Interviewer: What is the target, and where does the binder sit?

Designer: It is a CUB domain-containing protein, or possibly one domain of it. A nanobody covers a site made of strands and their adjoining loops. All structures and binding outcomes here are computational predictions, and none has been measured.

Interviewer: The target sequence is: MSVFSIGSEFCFRNFTSPSGVIESPGFPDKYPHNLECSYIIITPPHMDVTLTFLTFDLENDPLLSGEGDCKYDWLDVWDGLPQVGPLIGRYCGTKIPPEIKSSSGLLSLSFHTDMAVAKDGFSARYNMTHKEVSDSK

The starting nanobody is: QVQLVESGGGLVQPGGSLRLSCAASGFILSLYDVNWYRQVPGQGLEWVTSIDKDGDTDYADSVKGRFTVSRDNPKSTVSLQMNSLKPEDTGVYYCMAVNYEIEGDVHWGQGTQVTVSS

Here is the predicted structure of the unmutated complex.
Amino acid sequence: MSVFSIGSEFCFRNFTSPSGVIESPGFPDKYPHNLECSYIIITPPHMDVTLTFLTFDLENDPLLSGEGDCKYDWLDVWDGLPQVGPLIGRYCGTKIPPEIKSSSGLLSLSFHTDMAVAKDGFSARYNMTHKEVSDSK
Amino acid sequence: QVQLVESGGGLVQPGGSLRLSCAASGFILSLYDVNWYRQVPGQGLEWVTSIDKDGDTDYADSVKGRFTVSRDNPKSTVSLQMNSLKPEDTGVYYCMAVNYEIEGDVHWGQGTQVTVSS
């Protein structure tokens, strides 16, 4: 267990490629404790982004549904900047989150982990596609 | 030391004008495309305009003809002239500089509030 690597600077990433993979720290191994990670996908104005989860296993209270109702570890997905919003969803547990689409030019993920049990984390792929345009050319 | 800073926001009456500025320090702004976004509380982020590193501009339909973006590379600034302002233009305006040649080479401003109200 490494408590010395939980600083916010190691868990802040901007993504600007047309496609890519976003993974929890340490993936496919268990994620570290006490994380506050932010991932921002910056989409050119003429493009949309689709986020598809490949794997997902975050610690949750067994009494909770794991979608919007998370207590220990969670992944928030924002249509915009983290904490500024709006929040698309809060995810935890083992149910793979639904595919997420955004047209706003920013899609961000906030990953929170506590002191307790870590799980295998998540892996997600994003792809950018051109917005539908009805220009005559 | 690296930063991108917006200024020029404020309160204005409908039909009025504001000029926003986005100033870079600690990096070479001429290598970057610059985008303006706005966010109304409780709503999604809206792309407003872009000016690429070659000076080519693009605008959201909602602001075409009213807003003009420009850049001054020697002064490391981008400006957004907003005319004929409407209440629906109210929001926090963010500038963002991105260099698509280098993965993750992005600089964000902290935002400036624009309020259009009588």

Numbering runs sequentially along each chain, with no antibody scheme. What touches what?

Designer: The binder's CDR3 lies along target N14, T16 and S17 and reaches I42 and P44. Framework residues L45, W47 and W108 cover a largely hydrophobic patch formed by target I42, P45, L81 and L106.

Interviewer: The first trial is S50→A in the binder's CDR2, where serine grazes target P45. What happens?

Designer: The score is about level, so the starting design remains the running best. Alanine makes no steady contact, and binder V98 loses its packing on target T16. The serine hydroxyl seems to contribute little.

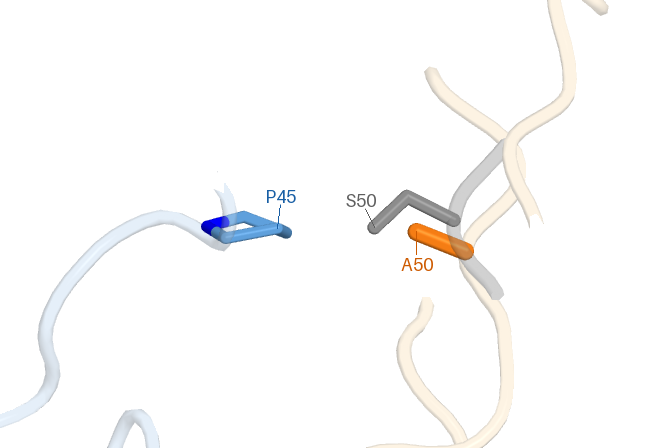
S50→A near target P45, with the old side chain gray, the new one orange and target residues blue. The close-ups each come from a single predicted structure, whose polar contacts are dashed; the text follows the consensus of the predictions, so the two can differ.

Interviewer: What about E103→R in CDR3? The glutamate hydrogen-bonds to target S17 and the backbone of T16 and S17.

Designer: It is inferior by the score, and the binder cannot be placed reliably. Arginine's side chain cannot accept hydrogen bonds as glutamate's does, and its length or charge may also fit poorly.

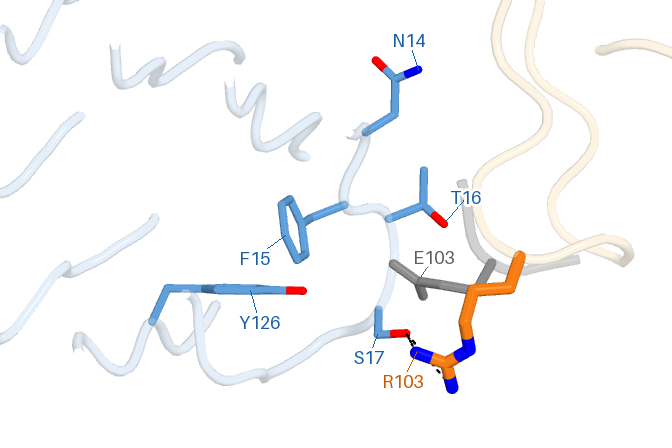
E103→R beside target T16, S17 and Y126.

Interviewer: Next come M96→E, Y100→R and I102→L, all in CDR3. The methionine rests on target I42, the tyrosine on T16 and P44, and the isoleucine brushes T16.

Designer: The variant comes out far behind in the prediction, with no dependable binding arrangement. Putting charges against largely nonpolar surface could be costly, but no single substitution can be blamed.

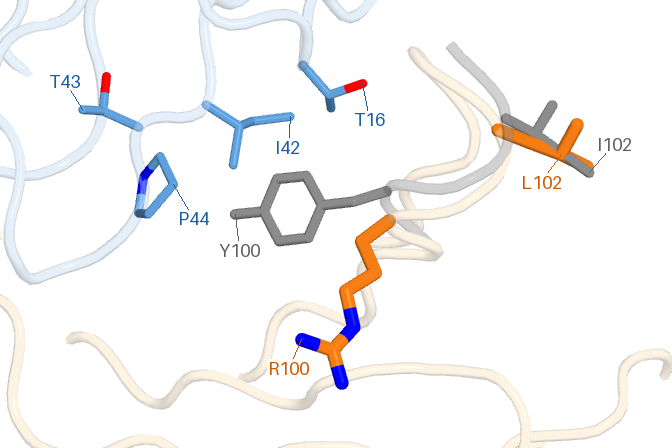
Y100→R and I102→L near target T16, I42 and P44, with the variant laid onto the earlier pose.

Interviewer: And E103→Y, replacing the glutamate that bonds to target T16 and S17?

Designer: It roughly ties and is not kept. Tyrosine lies against S17, and that packing may offset the lost hydrogen bonds. A negative charge is apparently dispensable here.

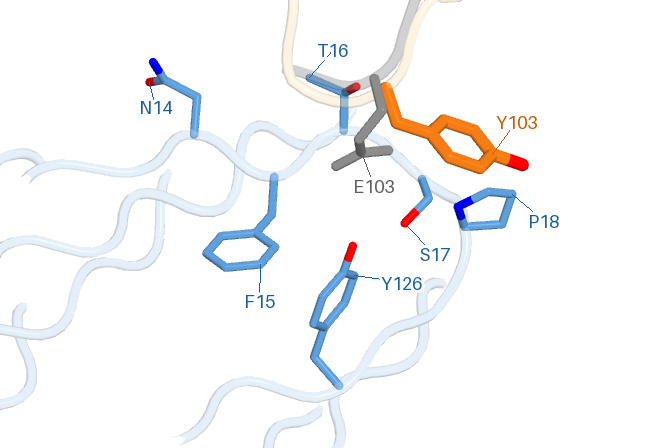
E103→Y beside target T16, S17 and P18.

Interviewer: How does V106→A fare? This CDR3 valine touches target N14 and I42.

Designer: It is superior by the score and becomes the running best. Alanine still packs against N14 and adds a backbone hydrogen bond to it. Binder W108 also gains a hydrogen bond to N14 and contact with target I40. The smaller side chain probably lets this stretch settle closer.

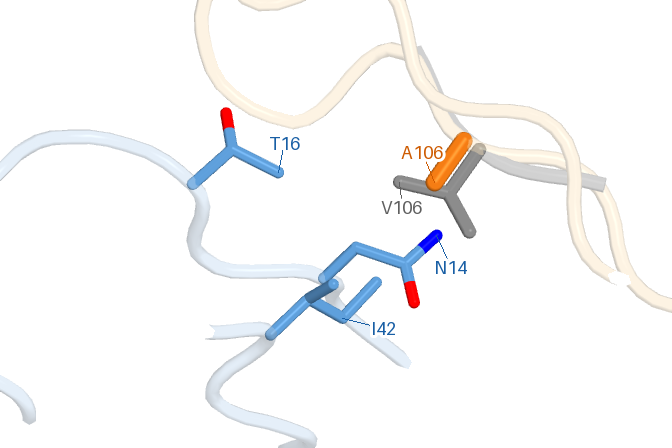
V106→A near target N14, T16 and I42.

Interviewer: Now V98→S with A106→I. The valine only skims target T16, while the alanine has its packing and backbone bond with N14.

Designer: This pair is far inferior by the score, and its placement is uncertain. Isoleucine may crowd N14, and serine removes nonpolar surface, but the effects cannot be separated.

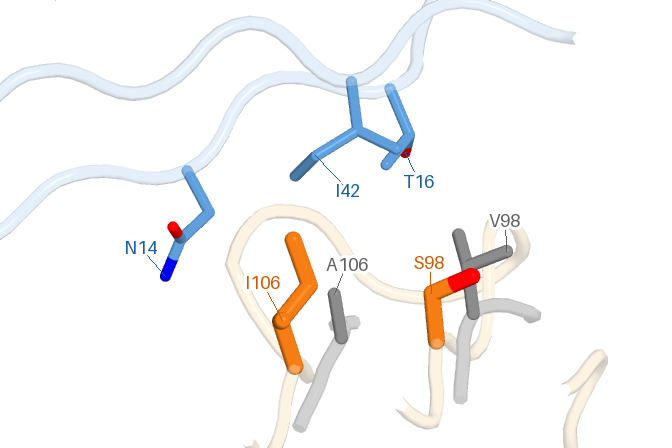
V98→S and A106→I near target N14, T16 and I42.

Interviewer: Take E103→F, G104→D and A106→V. The glutamate bonds to target T16 and S17, the glycine's backbone to T16, and the alanine's to N14.

Designer: They come out far behind in the prediction, without a trustworthy pose. All these residues hydrogen-bond to the same target segment, so changing them together may unseat CDR3.

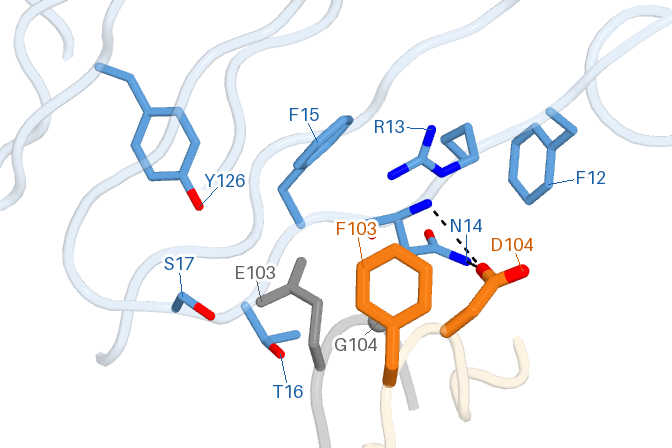
E103→F and G104→D along target F12 to S17, with Y126.

Interviewer: What of D56→S, I102→P and G104→A? The CDR2 aspartate has no lasting contact, the isoleucine brushes target T16, and the glycine bonds to T16 through its backbone.

Designer: The result is far inferior by the score, and no convincing complex emerges. Adding proline and removing glycine both restrict the backbone, which might deny the loop its binding shape.

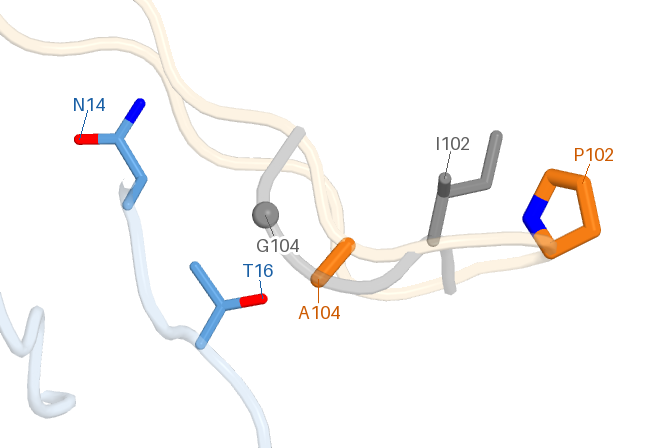
I102→P and G104→A near target N14 and T16, with the variant laid onto the earlier pose.

Interviewer: Then N35→F with A106→W? The CDR1 asparagine just reaches target P45, and the alanine sits against N14.

Designer: In the prediction they come out far behind, with the binder's position unresolved. Tryptophan may be too large for the space by N14, though the phenylalanine could also be responsible.

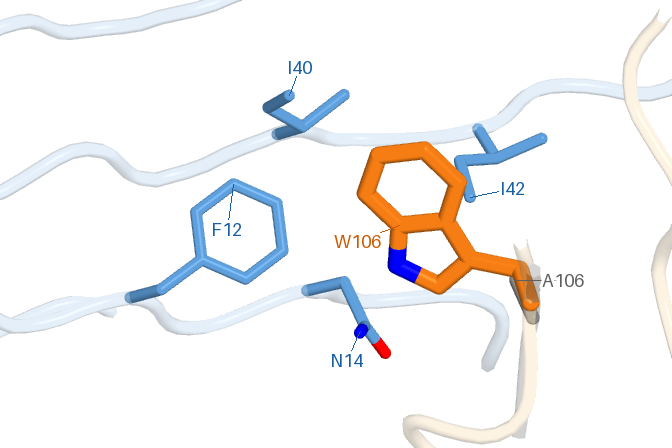
A106→W near target F12, N14, I40 and I42.

Interviewer: Consider M96→V with E103→Q. The methionine lies on target I42, and the glutamate has its bonds to T16 and S17.

Designer: This design comes out far ahead in the prediction and takes over as the running best, still carrying A106. Glutamine keeps the bonds to the backbone of T16 and S17, bonds to S17 through its own backbone, packs on F15 and S17, and adds a hydrogen bond to target Y126. Its amide can both donate and accept, which may suit this polar spot.

V96 hardly meets I42, but binder V98 now packs there. Binder S50 settles on target P45 and N99 gains a backbone bond to T16, while A106 loses its bond to N14. The substitutions share the credit.

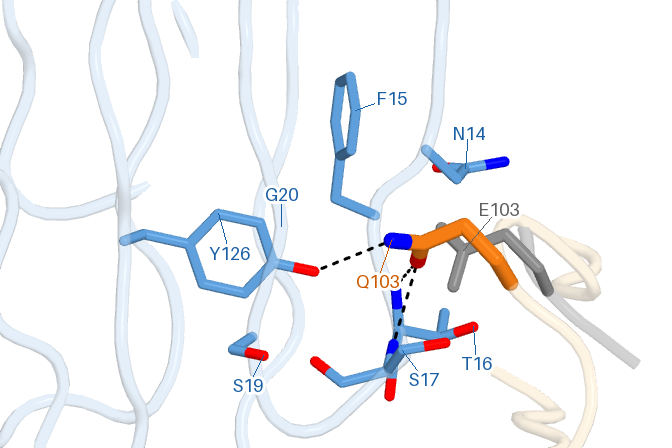
E103→Q beside target F15, T16, S17 and Y126.

Interviewer: What does A106→N do by itself? The alanine now simply packs against target N14.

Designer: By the score it is far inferior, and the pose becomes unreliable. A larger, polar side chain seems hard to accommodate, consistent with alanine's earlier advantage over valine.

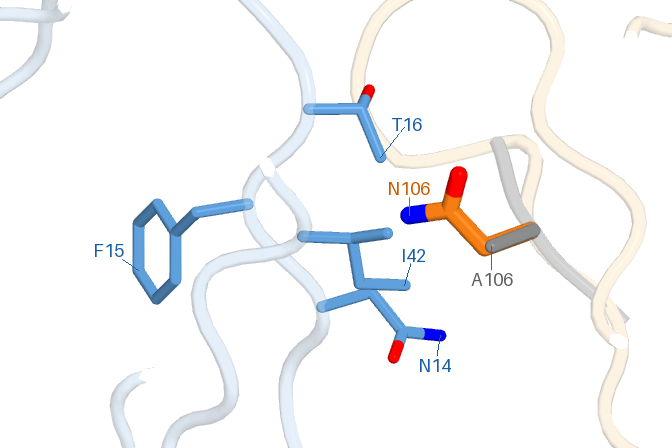
A106→N near target N14, T16 and I42, with the variant laid onto the earlier pose.

Interviewer: How about I102→Y, Q103→I and G104→S? The isoleucine and glycine now both make backbone bonds to target T16, and the glutamine engages F15, T16, S17 and Y126.

Designer: The combination comes out far behind in the prediction. Y102 holds no steady contact, I103 only grazes T16, and S104 turns to N14, packing there and bonding to its backbone. That apparently cannot replace the lost network around T16.

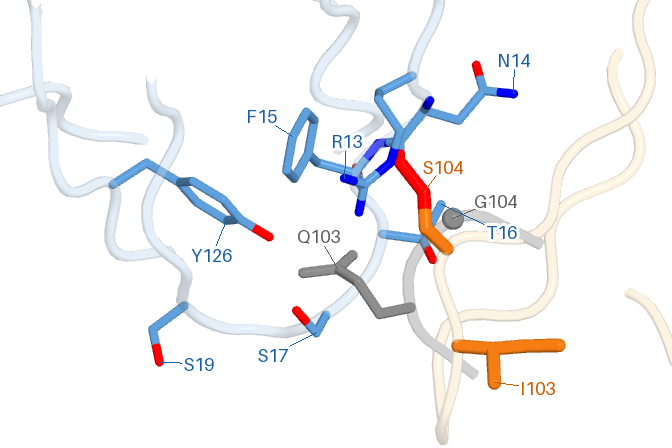
Q103→I and G104→S along target N14 to S17, with Y126.

Interviewer: Next are D58→N, Y100→M and G104→E. The CDR2 aspartate brushes target P45, the tyrosine covers T16, T43 and P44, and the glycine bonds to T16.

Designer: That is far inferior by the score, and the binder shifts. N58 has no stable contact, M100 lands on target L106, and E104 skims I42. Binder A106 regains its bond to N14 and W108 reaches F12, but Y37, S50 and V98 lose their packing on target L106, P45 and I42, respectively. Losing the hold on T16 may let the interface slide.

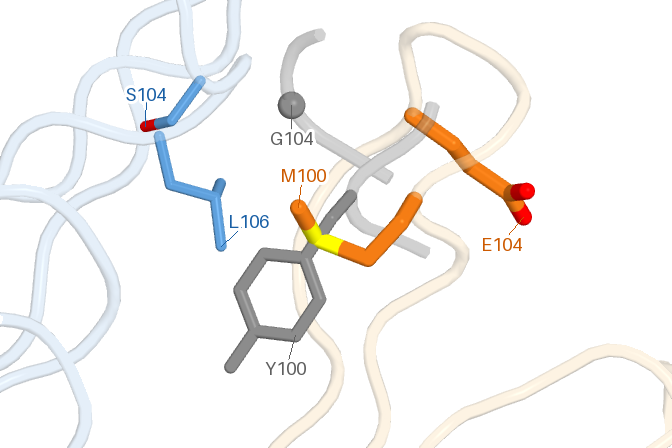
Y100→M and G104→E with target S104 and L106, the old binder laid onto the new pose.

Interviewer: And D58→Y alone, where the aspartate lightly touches target P45?

Designer: The prediction is essentially unchanged, so the running best stands. Tyrosine packs on P45, as aromatic rings often do with proline, but this contact brings no clear gain.

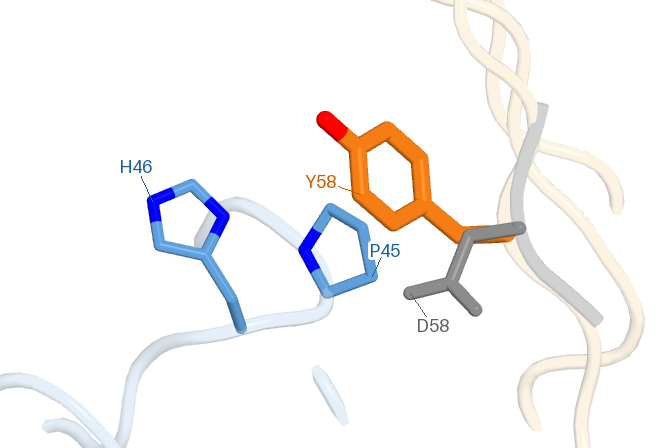
D58→Y near target P45 and H46.

Interviewer: What about restoring Q103→E and A106→V? The glutamine engages target F15, T16, S17 and Y126, and the alanine touches N14.

Designer: The variant comes out far behind in the prediction. Glutamate bonds to T16 and S17 but misses F15 and Y126, while valine touches N14 and I42 again. Binder V98 loses target I42, N99 its bond to T16, and Y100 its contact with T43. V96 is still present, so it appears insufficient without Q103 and A106.

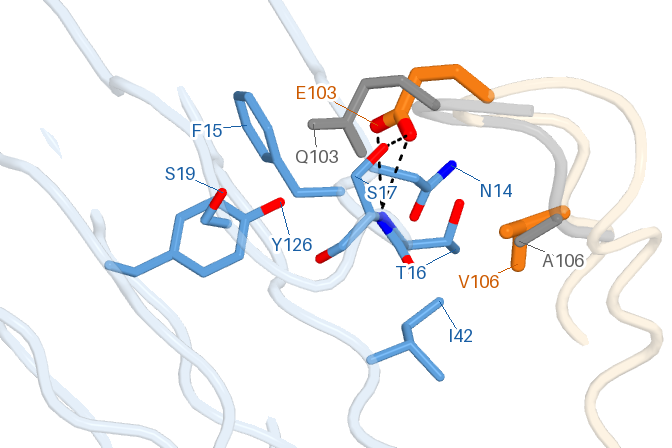
Q103→E and A106→V near target N14, S17, I42 and Y126.

Interviewer: Now D58→Y with Y100→H and I102→V. The aspartate grazes target P45, the tyrosine covers T16, T43 and P44, and the isoleucine's backbone bonds to T16.

Designer: Together they are superior by the score and become the running best. Y58 packs on P45, and V102 keeps the backbone bond. Histidine retains T43 and P44 and hydrogen-bonds to the backbone of T16, so a smaller, polar ring may fit better. Since D58→Y alone changes little, the CDR3 substitutions probably contribute, though neither is isolated.

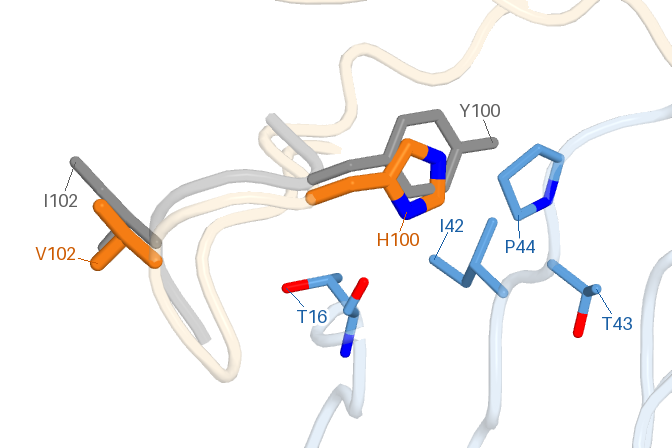
Y100→H and I102→V near target T16, T43 and P44.

Interviewer: Which design is best overall?

Designer: That last one, carrying D58→Y, M96→V, Y100→H, I102→V, E103→Q and V106→A. It comes out far ahead of the start in the prediction, with a confidently modelled interface.

Its sequence is: QVQLVESGGGLVQPGGSLRLSCAASGFILSLYDVNWYRQVPGQGLEWVTSIDKDGDTYYADSVKGRFTVSRDNPKSTVSLQMNSLKPEDTGVYYCVAVNHEVQGDAHWGQGTQVTVSS

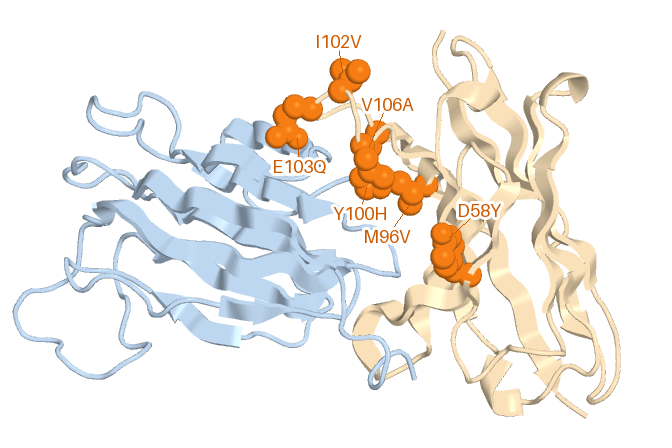
The final complex, with the target pale blue, the binder pale orange and side chains that differ from the start as orange spheres.

Interviewer: So what does this target want from a binder?

Designer: The predictions favor a CDR3 that hydrogen-bonds closely to target T16, through the backbone of binder N99, V102, G104 and D105. They favor glutamine at binder 103 to reach target S17 and Y126, a ring such as histidine at 100 against T43 and P44, and little more than a methyl group at 106 beside N14.

Around that loop, they favor nonpolar cover: binder V98 and W108 on target I42, W47 on P45, and Y37, L45 and W108 over L81 and L106. Binder positions 50 and 58 look more tolerant.

They disfavor arginine at binder 103 and side chains larger than alanine at 106. Glycine is the safer choice at 104, and charges at 96 and 100 look risky, although those warnings rest only on combined substitutions.